Tuning a nanobody against a Rieske domain protein

The starting design is a 113-residue nanobody, modelled against a Rieske domain-containing protein from Bacteroidota. Nothing here has been measured: every structure and every effect on binding comes from prediction.

Target sequence: MLIKIANSPEEINFNGEGIALVTLAGKQICIIRNGDNYYACSATCPHASGDLAKGYIDVLGNIVCPVHQYKFNLKNGRHTGGEPYFLKTYQVQNQKDGIFLII

Starting nanobody: DVQLVESGGGLVQPGGSLRLSCAASESSFSSYRIAWYRQGPGEQRELVAVITSKGYTDYADSVKGRFTISRDNAKNMVYLLMSNLRPEDTAVYYCNRGQYGPWGQGTQVTVSS

Modelled complex:
Amino acid sequence: MLIKIANSPEEINFNGEGIALVTLAGKQICIIRNGDNYYACSATCPHASGDLAKGYIDVLGNIVCPVHQYKFNLKNGRHTGGEPYFLKTYQVQNQKDGIFLII
Amino acid sequence: DVQLVESGGGLVQPGGSLRLSCAASESSFSSYRIAWYRQGPGEQRELVAVITSKGYTDYADSVKGRFTISRDNAKNMVYLLMSNLRPEDTAVYYCNRGQYGPWGQGTQVTVSS
């Protein structure tokens, strides 16, 4: 399912870490801006349900949960330490007519 | 967008040290993640250090143990202290808010005997 989330990147309310929280189709989703790239993931950390919207992005581009500092790769959702926790990710499309999320 | 200004570069011998500065005029500077990048000749821009708004830091493996990023929110400054410099650290260094918004002029660091 393709959902338009903004008309332009400037309409997305990114915090100082480059993370924005949106609610779409009953899901809380983080939108992440890192350079020219956009990523999206569930806002709930799969380890202990921490709020990823309050986390940060490390030097390798992983999202870091603020509760236990678990790190997840935003391209594939895998825990970087190899534990069997997977973060749900979504594809973001940055088009001339808007920013779209594939759910 | 916030304009960031880099300074503190120069010519230094291998093993030497430099402190780079990143300045902004905007009062909201303390609420932003700030990162240092570098770009060597013919290379892509590389992220080397980040500092979050809450003060957490992270470093690329190539500079861990040698570079230290810090911030002084009262002065709206972020610093990169570079120690034990090597010729491969030669690059133009930039600070930015995550690769979006305008890039500054950068500051040249040259490590050469």
């Amino acid at each position: 399912m393709l959902i338009k989330i903004a008309n332009s990147p400037e309409e997305i309310n990114f915090n100082g870490e480059g993370i924005a929280l949106v609610t779409l189709a009953g899901k809380q989703i983080c939108i992440i801006r890192n350079g020219d790239n956009y990523y999206a993931c569930s806002a709930t950390c799969p380890h202990a349900s921490g709020d990823l919207a309050k986390g940060y992005i490390d030097v390798l581009g992983n999202i870091v949960c603020p509760v236990h500092q678990y790190k997840f790769n935003l391209k594939n959702g895998r825990h970087t330490g190899g534990e069997p926790y997977f973060l749900k990710t979504y594809q973001v499309q940055n088009q001339k007519d808007g920013i779209f999320l594939i759910i | 967008d916030v304009q960031l200004v880099e300074s503190g570069g120069g010519l230094v011998q291998p093993g030497g040290s430099l402190r780079l500065s990143c300045a902004a005029s905007e009062s909201s500077f303390s609420s932003y993640r700030i990162a240092w990048y570098r770009q060597g000749p013919g290379e892509q821009r590389e992220l080397v250090a980040v500092i979050t708004s809450k003060g957490y830091t992270d470093y690329a493996d190539s500079v861990k143990g040698r570079f230290t990023i810090s911030r002084d929110n009262a002065k709206n400054m972020v610093y990169l202290l570079m120690s034990n410099l090597r010729p491969e650290d030669t690059a133009v260094y930039y600070c930015n808010r995550g690769q979006y918004g305008p890039w500054g002029q950068g500051t040249q660091v040259t490590v050469s005997s």

Residues are numbered sequentially along each chain, without an antibody numbering scheme. Both chains happen to have an Arg33, a Tyr56 and an Asp58, so ownership matters.

The nanobody sits across several short loops and strands. In CDR1, its Tyr32 rests on target Gly16, while its Arg33 pairs backbones with that glycine, lies against target Glu17 and hydrogen bonds to the backbone of target Ile57. In CDR2, Ser53 hydrogen bonds to target Glu17, Thr52 touches target Glu17 and Tyr56, and the two chains' Tyr56 residues meet. Binder Asp58 and framework Leu47 reach target Val59. In CDR3, Gly98 and Gln99 meet target Gly35, and Tyr100 lies against target Arg33.

Each step mutates the parent sequence, meaning the best design so far, and is judged against it.

The first step combines Y59W and G98S. Binder Tyr59 only grazes target Val59, while Gly98 makes a backbone-to-backbone hydrogen bond with target Gly35. Together, the mutations are predicted to impair binding severely. The variant has no reliable pose, so there are no new contacts to read and neither change can be singled out. The starting design remains the parent.

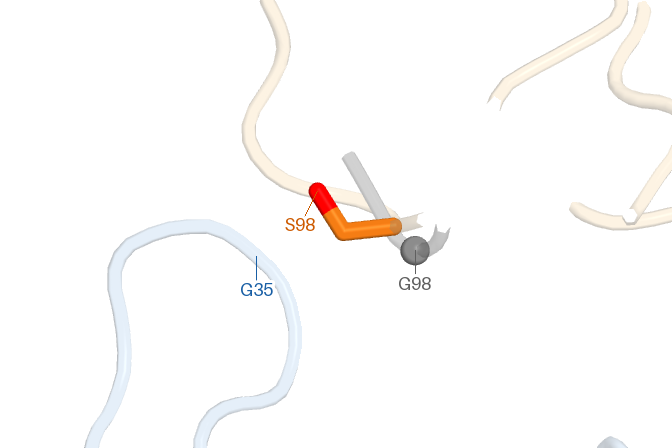
G98S near target Gly35, with the variant laid onto the parent's pose, the old residue in gray, the new one in orange and the target in blue. The close-ups each come from a single predicted structure, whose polar contacts are dashed; only those that persist from model to model count as bonds in the text.

Next comes Y56I, in CDR2, where the binder's tyrosine packs against target Tyr56. Grafting it onto the parent sequence improves the predicted grip. Ile56 leans on the same target ring, so the contacts alone don't explain the gain. Perhaps a compact, branched hydrocarbon fits that ring more comfortably than a second tyrosine does. Y56I is carried forward.

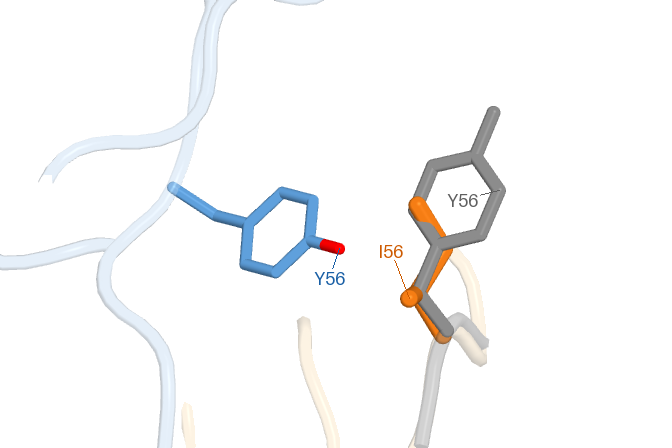
Y56I beside target Tyr56.

G98T replaces the CDR3 glycine whose backbone bonds to target Gly35. This variant is predicted to lower affinity and is set aside. The hydrogen bond is gone, and Thr98 makes no lasting contact with the target. Glycine can approach closely and adopt backbone angles that are difficult for other residues, and the bond may depend on that freedom.

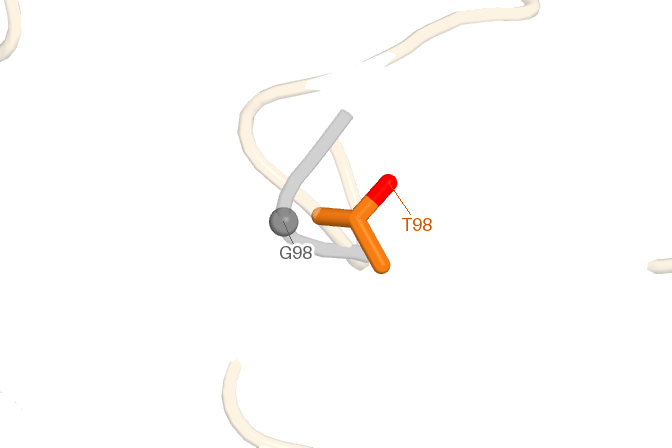
G98T, with no target residue near enough to be drawn.

D58E lengthens a CDR2 side chain by one carbon. Binder Asp58 packs against target Val59 and hydrogen bonds to its backbone, despite lying near the like charge of target Asp58. The computed result is much weaker binding, with no dependable pose. Glutamate keeps the charge but changes the reach, which suggests that the hydrogen bond needs precise placement. The parent keeps its aspartate.

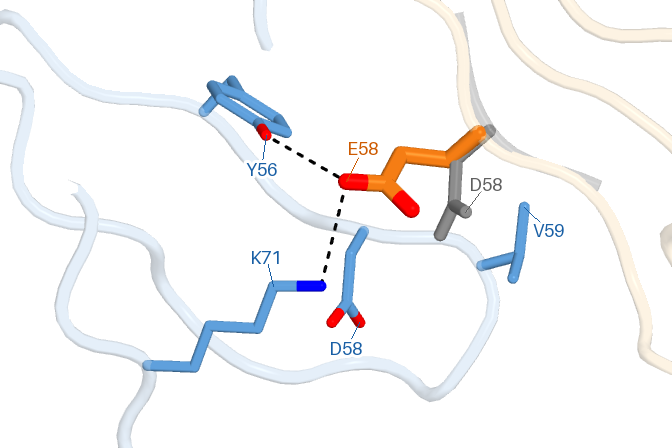
D58E with target Tyr56, Asp58, Val59 and Lys71.

V50Y puts an aromatic ring where the parent's small CDR2 valine touches target Val59. The modelled interface is far worse than the parent's, and the nanobody cannot be placed with confidence. Tyrosine is probably too bulky for the space between the chains here. Val50 stays.

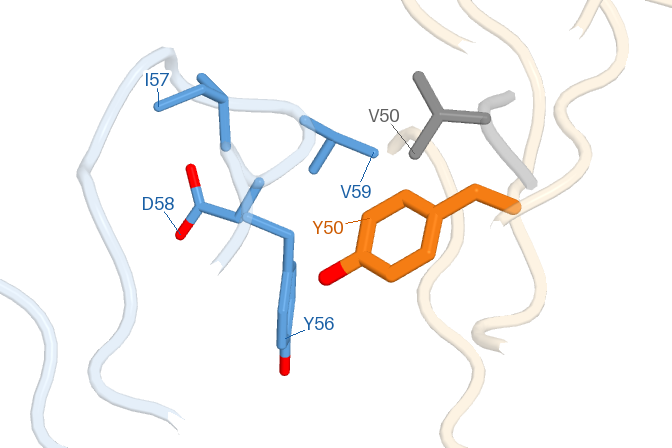
V50Y beside target residues Tyr56 through Val59.

R33W changes the CDR1 arginine that spans two parts of the target, contacting Gly16 and Glu17 on one side and both packing on and bonding to Ile57 on the other. The mutation is expected to weaken binding a great deal and is dropped. No convincing pose emerges. A rigid indole is unlikely to reproduce arginine's flexible reach, and it gives up a positive charge next to the acidic Glu17.

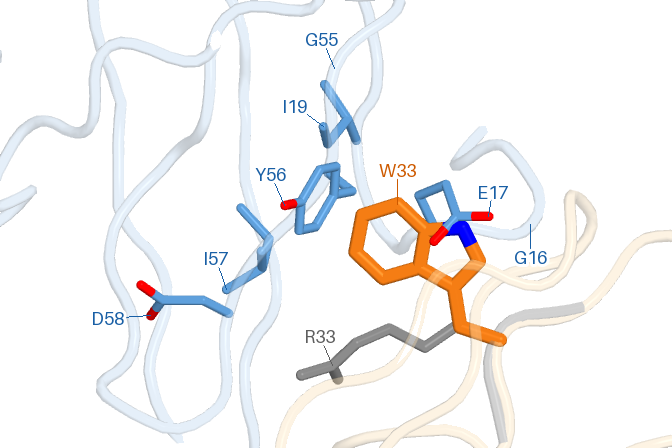
R33W laid onto the parent's pose, with target residues including Gly16, Glu17 and Ile57.

The following step pairs S53W with I56R. Binder Ser53 hydrogen bonds to target Glu17 through both its backbone and its side chain, and Ile56 rests on target Tyr56. Adding both to the parent sequence greatly loosens its predicted grip and leaves the pose uncertain. One mutation swaps a small hydroxyl for a large ring, and the other puts a charge at a nonpolar contact. Either could be responsible, and neither is kept.

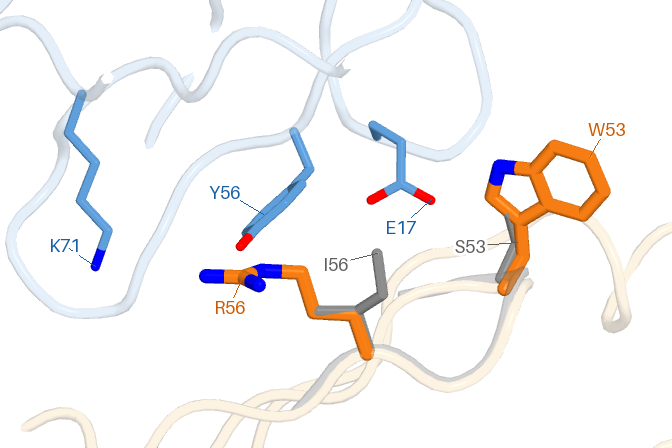
S53W and I56R laid onto the parent's pose, with target Glu17, Tyr56 and Lys71.

D58N and Q99I also arrive together. Binder Asp58 holds the backbone of target Val59 close to target Asp58, while Gln99 in this parent merely brushes target Gly35 and Asp36. The variant is classed as strongly affinity-lowering in the prediction, without a trustworthy pose, and is discarded. Asparagine would remove the like-charge pairing, but any benefit is invisible here. With Q99I alongside it, its own effect remains unknown.

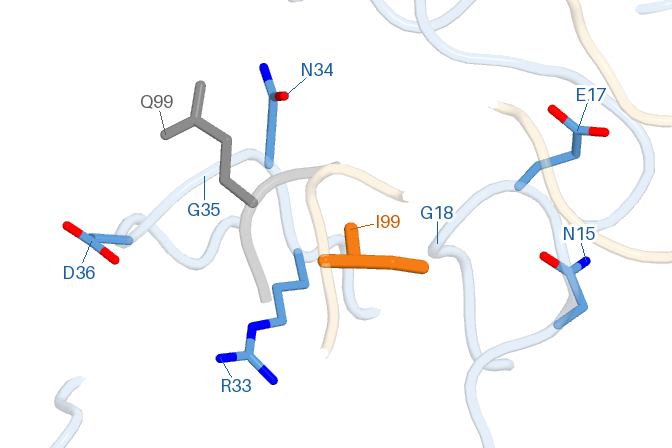
Q99I laid onto the parent's pose, with target residues including Glu17, Arg33, Gly35 and Asp36.

G98L tries a larger, hydrophobic residue at the glycine that bonds to target Gly35. Binding is computed to be much weaker, and this time no pose holds up. As with threonine, the likely trouble is that a side chain interferes with a close backbone approach. The parent retains Gly98.

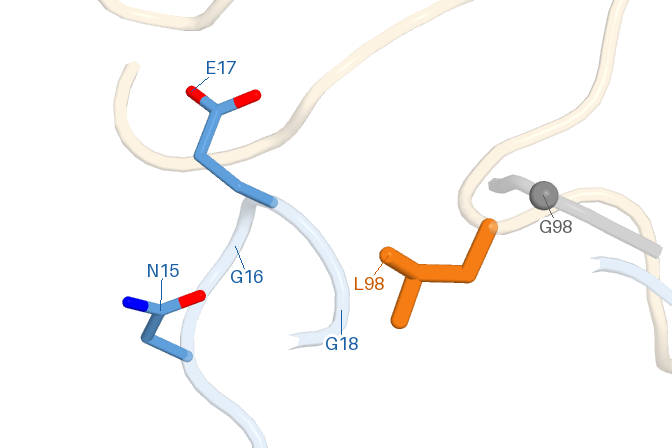
G98L beside target residues Asn15 through Gly18.

R33I and G98I place isoleucine at two binder positions: the arginine linking target Gly16, Glu17 and Ile57, and the glycine paired with target Gly35. The predicted interface falls far below the parent's, with no settled pose. Isoleucine has no side-chain hydrogen bond donor to replace arginine's, and it is branched like the threonine tried at 98. Both changes may hurt, though this step cannot apportion the loss. Both are dropped.

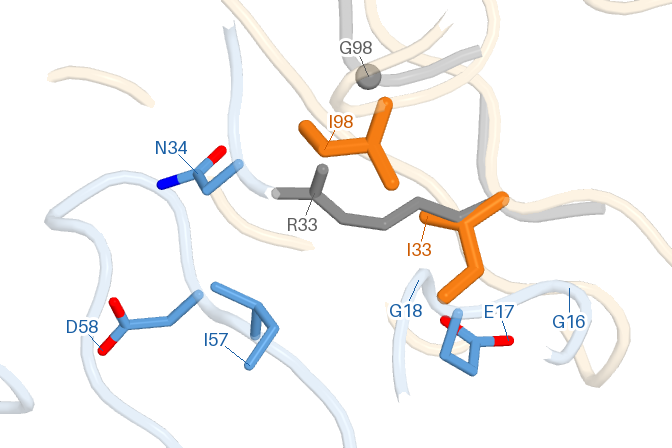
R33I and G98I laid onto the parent's pose, with target residues including Gly16, Glu17, Asn34 and Ile57.

Q99W puts a large aromatic residue in CDR3, where glutamine makes only glancing contact with target Gly35 and Asp36. It is predicted to improve binding. Trp99 spreads across the target from Phe14 to Gly18 and also packs on target Arg33. It hydrogen bonds to the backbone of Gly16, while its own backbone bonds to that arginine. The target's two glycines likely leave an open surface that suits a flat ring, turning a barely used position into a broad contact. Q99W joins Y56I in the parent sequence.

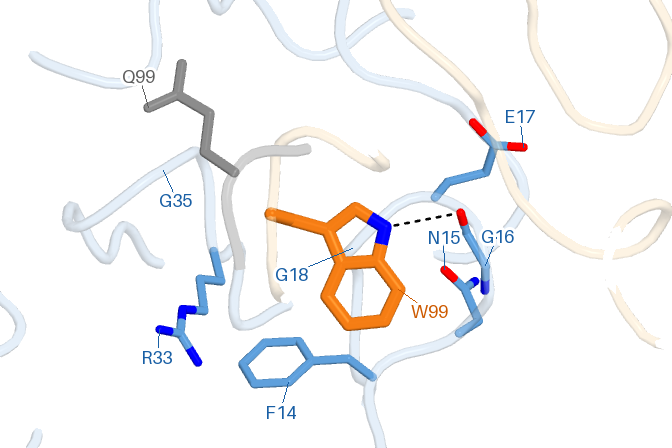
Q99W with the old binder laid onto the new pose, showing target Phe14 through Gly18, Arg33 and Gly35.

S53K offers a positive charge in place of the binder serine that hydrogen bonds to target Glu17. On the new parent, it sharply loosens the modelled grip, and no reliable pose is found. A lysine near a glutamate looks attractive on paper, but its amine sits at the end of a long chain and probably cannot replace serine's short-range bond. Ser53 stays.

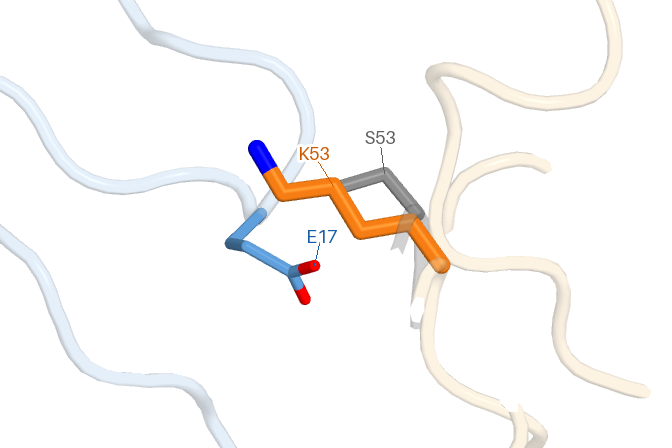
S53K beside target Glu17.

R33K keeps the positive charge at the binder position that contacts target Gly16, Glu17 and Ile57. The prediction marks it as heavily affinity-lowering, again without a credible pose, so arginine is retained. Charge alone appears insufficient. Arginine's longer reach and flat guanidinium group, with several hydrogen bond donors, may be what lets it engage the Ile57 backbone while lying along Glu17.

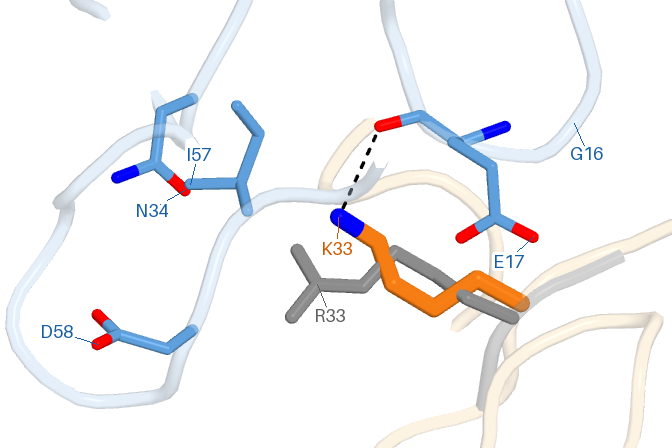
R33K with target Gly16, Glu17, Asn34, Ile57 and Asp58.

V50I and G101E make up the next step. Binder Val50 packs against target Val59, while Gly101 in CDR3 has no consistent target contact. The pair gives tighter computed binding. Ile50 now packs against target Asp58, and Glu101 still makes no steady contact. One extra carbon may fill space at 50 that cannot take a tyrosine, but Glu101 could also act indirectly through the loop, so neither gets sole credit. Both enter the parent sequence.

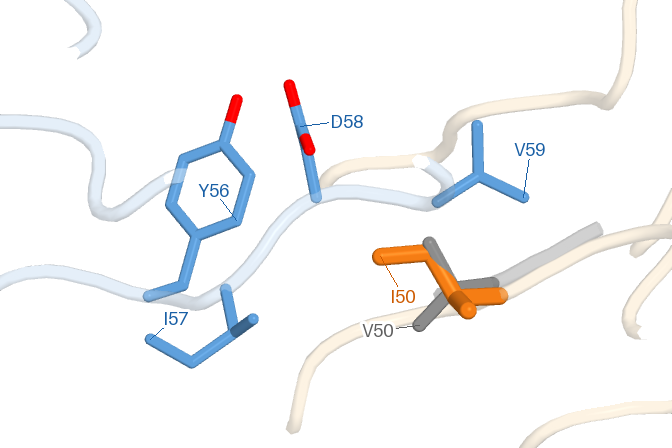
V50I beside target residues Tyr56 through Val59.

D58L puts a nonpolar residue of similar size in place of the binder aspartate that bonds to the backbone of target Val59, near target Asp58. The interface is expected to be far worse than the parent's, and the pose becomes uncertain. Leucine removes any charge repulsion, but its side chain cannot hydrogen bond. Taken with D58E, this suggests that a short, well-placed acceptor matters more than relieving the like charges. The mutation is left behind.

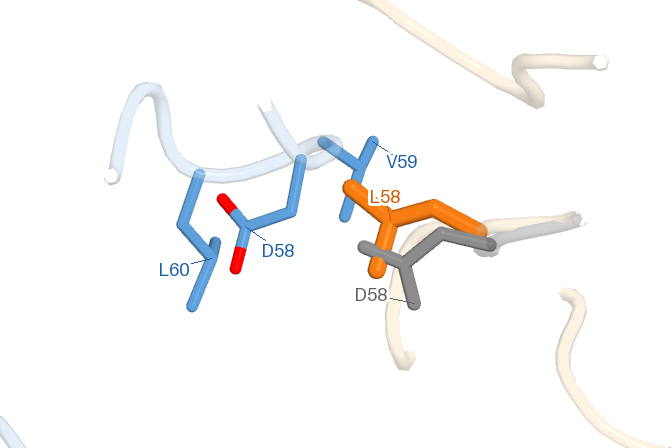
D58L laid onto the parent's pose, with target Asp58, Val59 and Leu60.

Y59W now appears alone, replacing the binder tyrosine that grazes target Val59. It is predicted to impair binding and is not kept. Trp59 touches Val59 just as lightly, while elsewhere binder Arg33 loses its packing against target Ile57. The larger ring seems to gain nothing locally and may shift the fit, although the contacts don't show how.

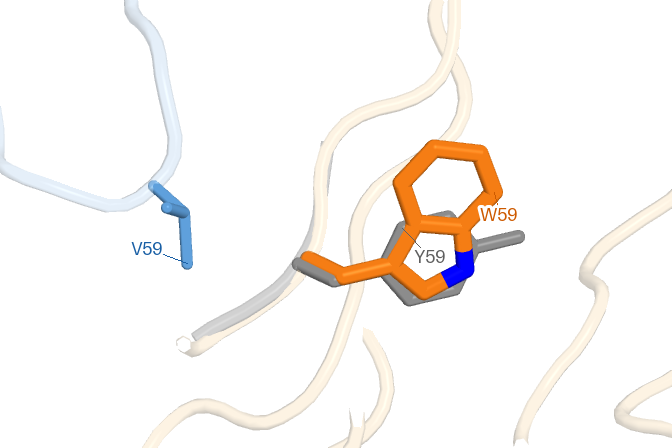
Y59W beside target Val59.

The best design overall carries V50I, Y56I, Q99W and G101E. It is predicted to bind far better than the start, with a confidently modelled interface. In this complex, Trp99 packs against target Glu17, Gly18 and Arg33, although the hydrogen bonds seen when it was introduced no longer appear.

Final nanobody: DVQLVESGGGLVQPGGSLRLSCAASESSFSSYRIAWYRQGPGEQRELVAIITSKGITDYADSVKGRFTISRDNAKNMVYLLMSNLRPEDTAVYYCNRGWYEPWGQGTQVTVSS

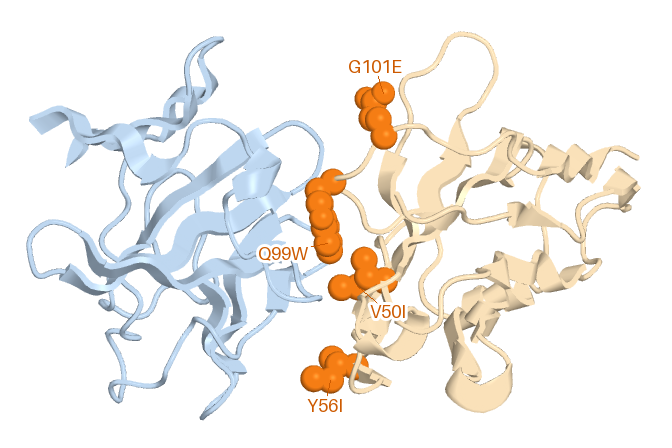
The whole final complex, with the target in pale blue, the binder in pale orange and the side chains that differ from the start as orange spheres.

For this target, the predictions favor a binder that preserves a few precise hydrogen bonds and adds packing around them. They favor arginine at binder position 33 to link target Gly16, Glu17 and Ile57, serine at 53 for target Glu17, aspartate at 58 for the backbone of target Val59, and glycine at 98 to pair with target Gly35. For packing, they favor tryptophan at 99 against target Glu17, Gly18 and Arg33, and isoleucine at 56 against target Tyr56. Isoleucine also fits at 50, though it is supported only in combination with Glu101. Binder Tyr32, Leu47 and Thr52 add contacts but are untested.

The predictions argue against a side chain at 98, tyrosine at 50, tryptophan at 59 and a long residue at 53. They also warn against choosing by charge alone: lysine does not stand in for the binder's Arg33, nor glutamate for its Asp58.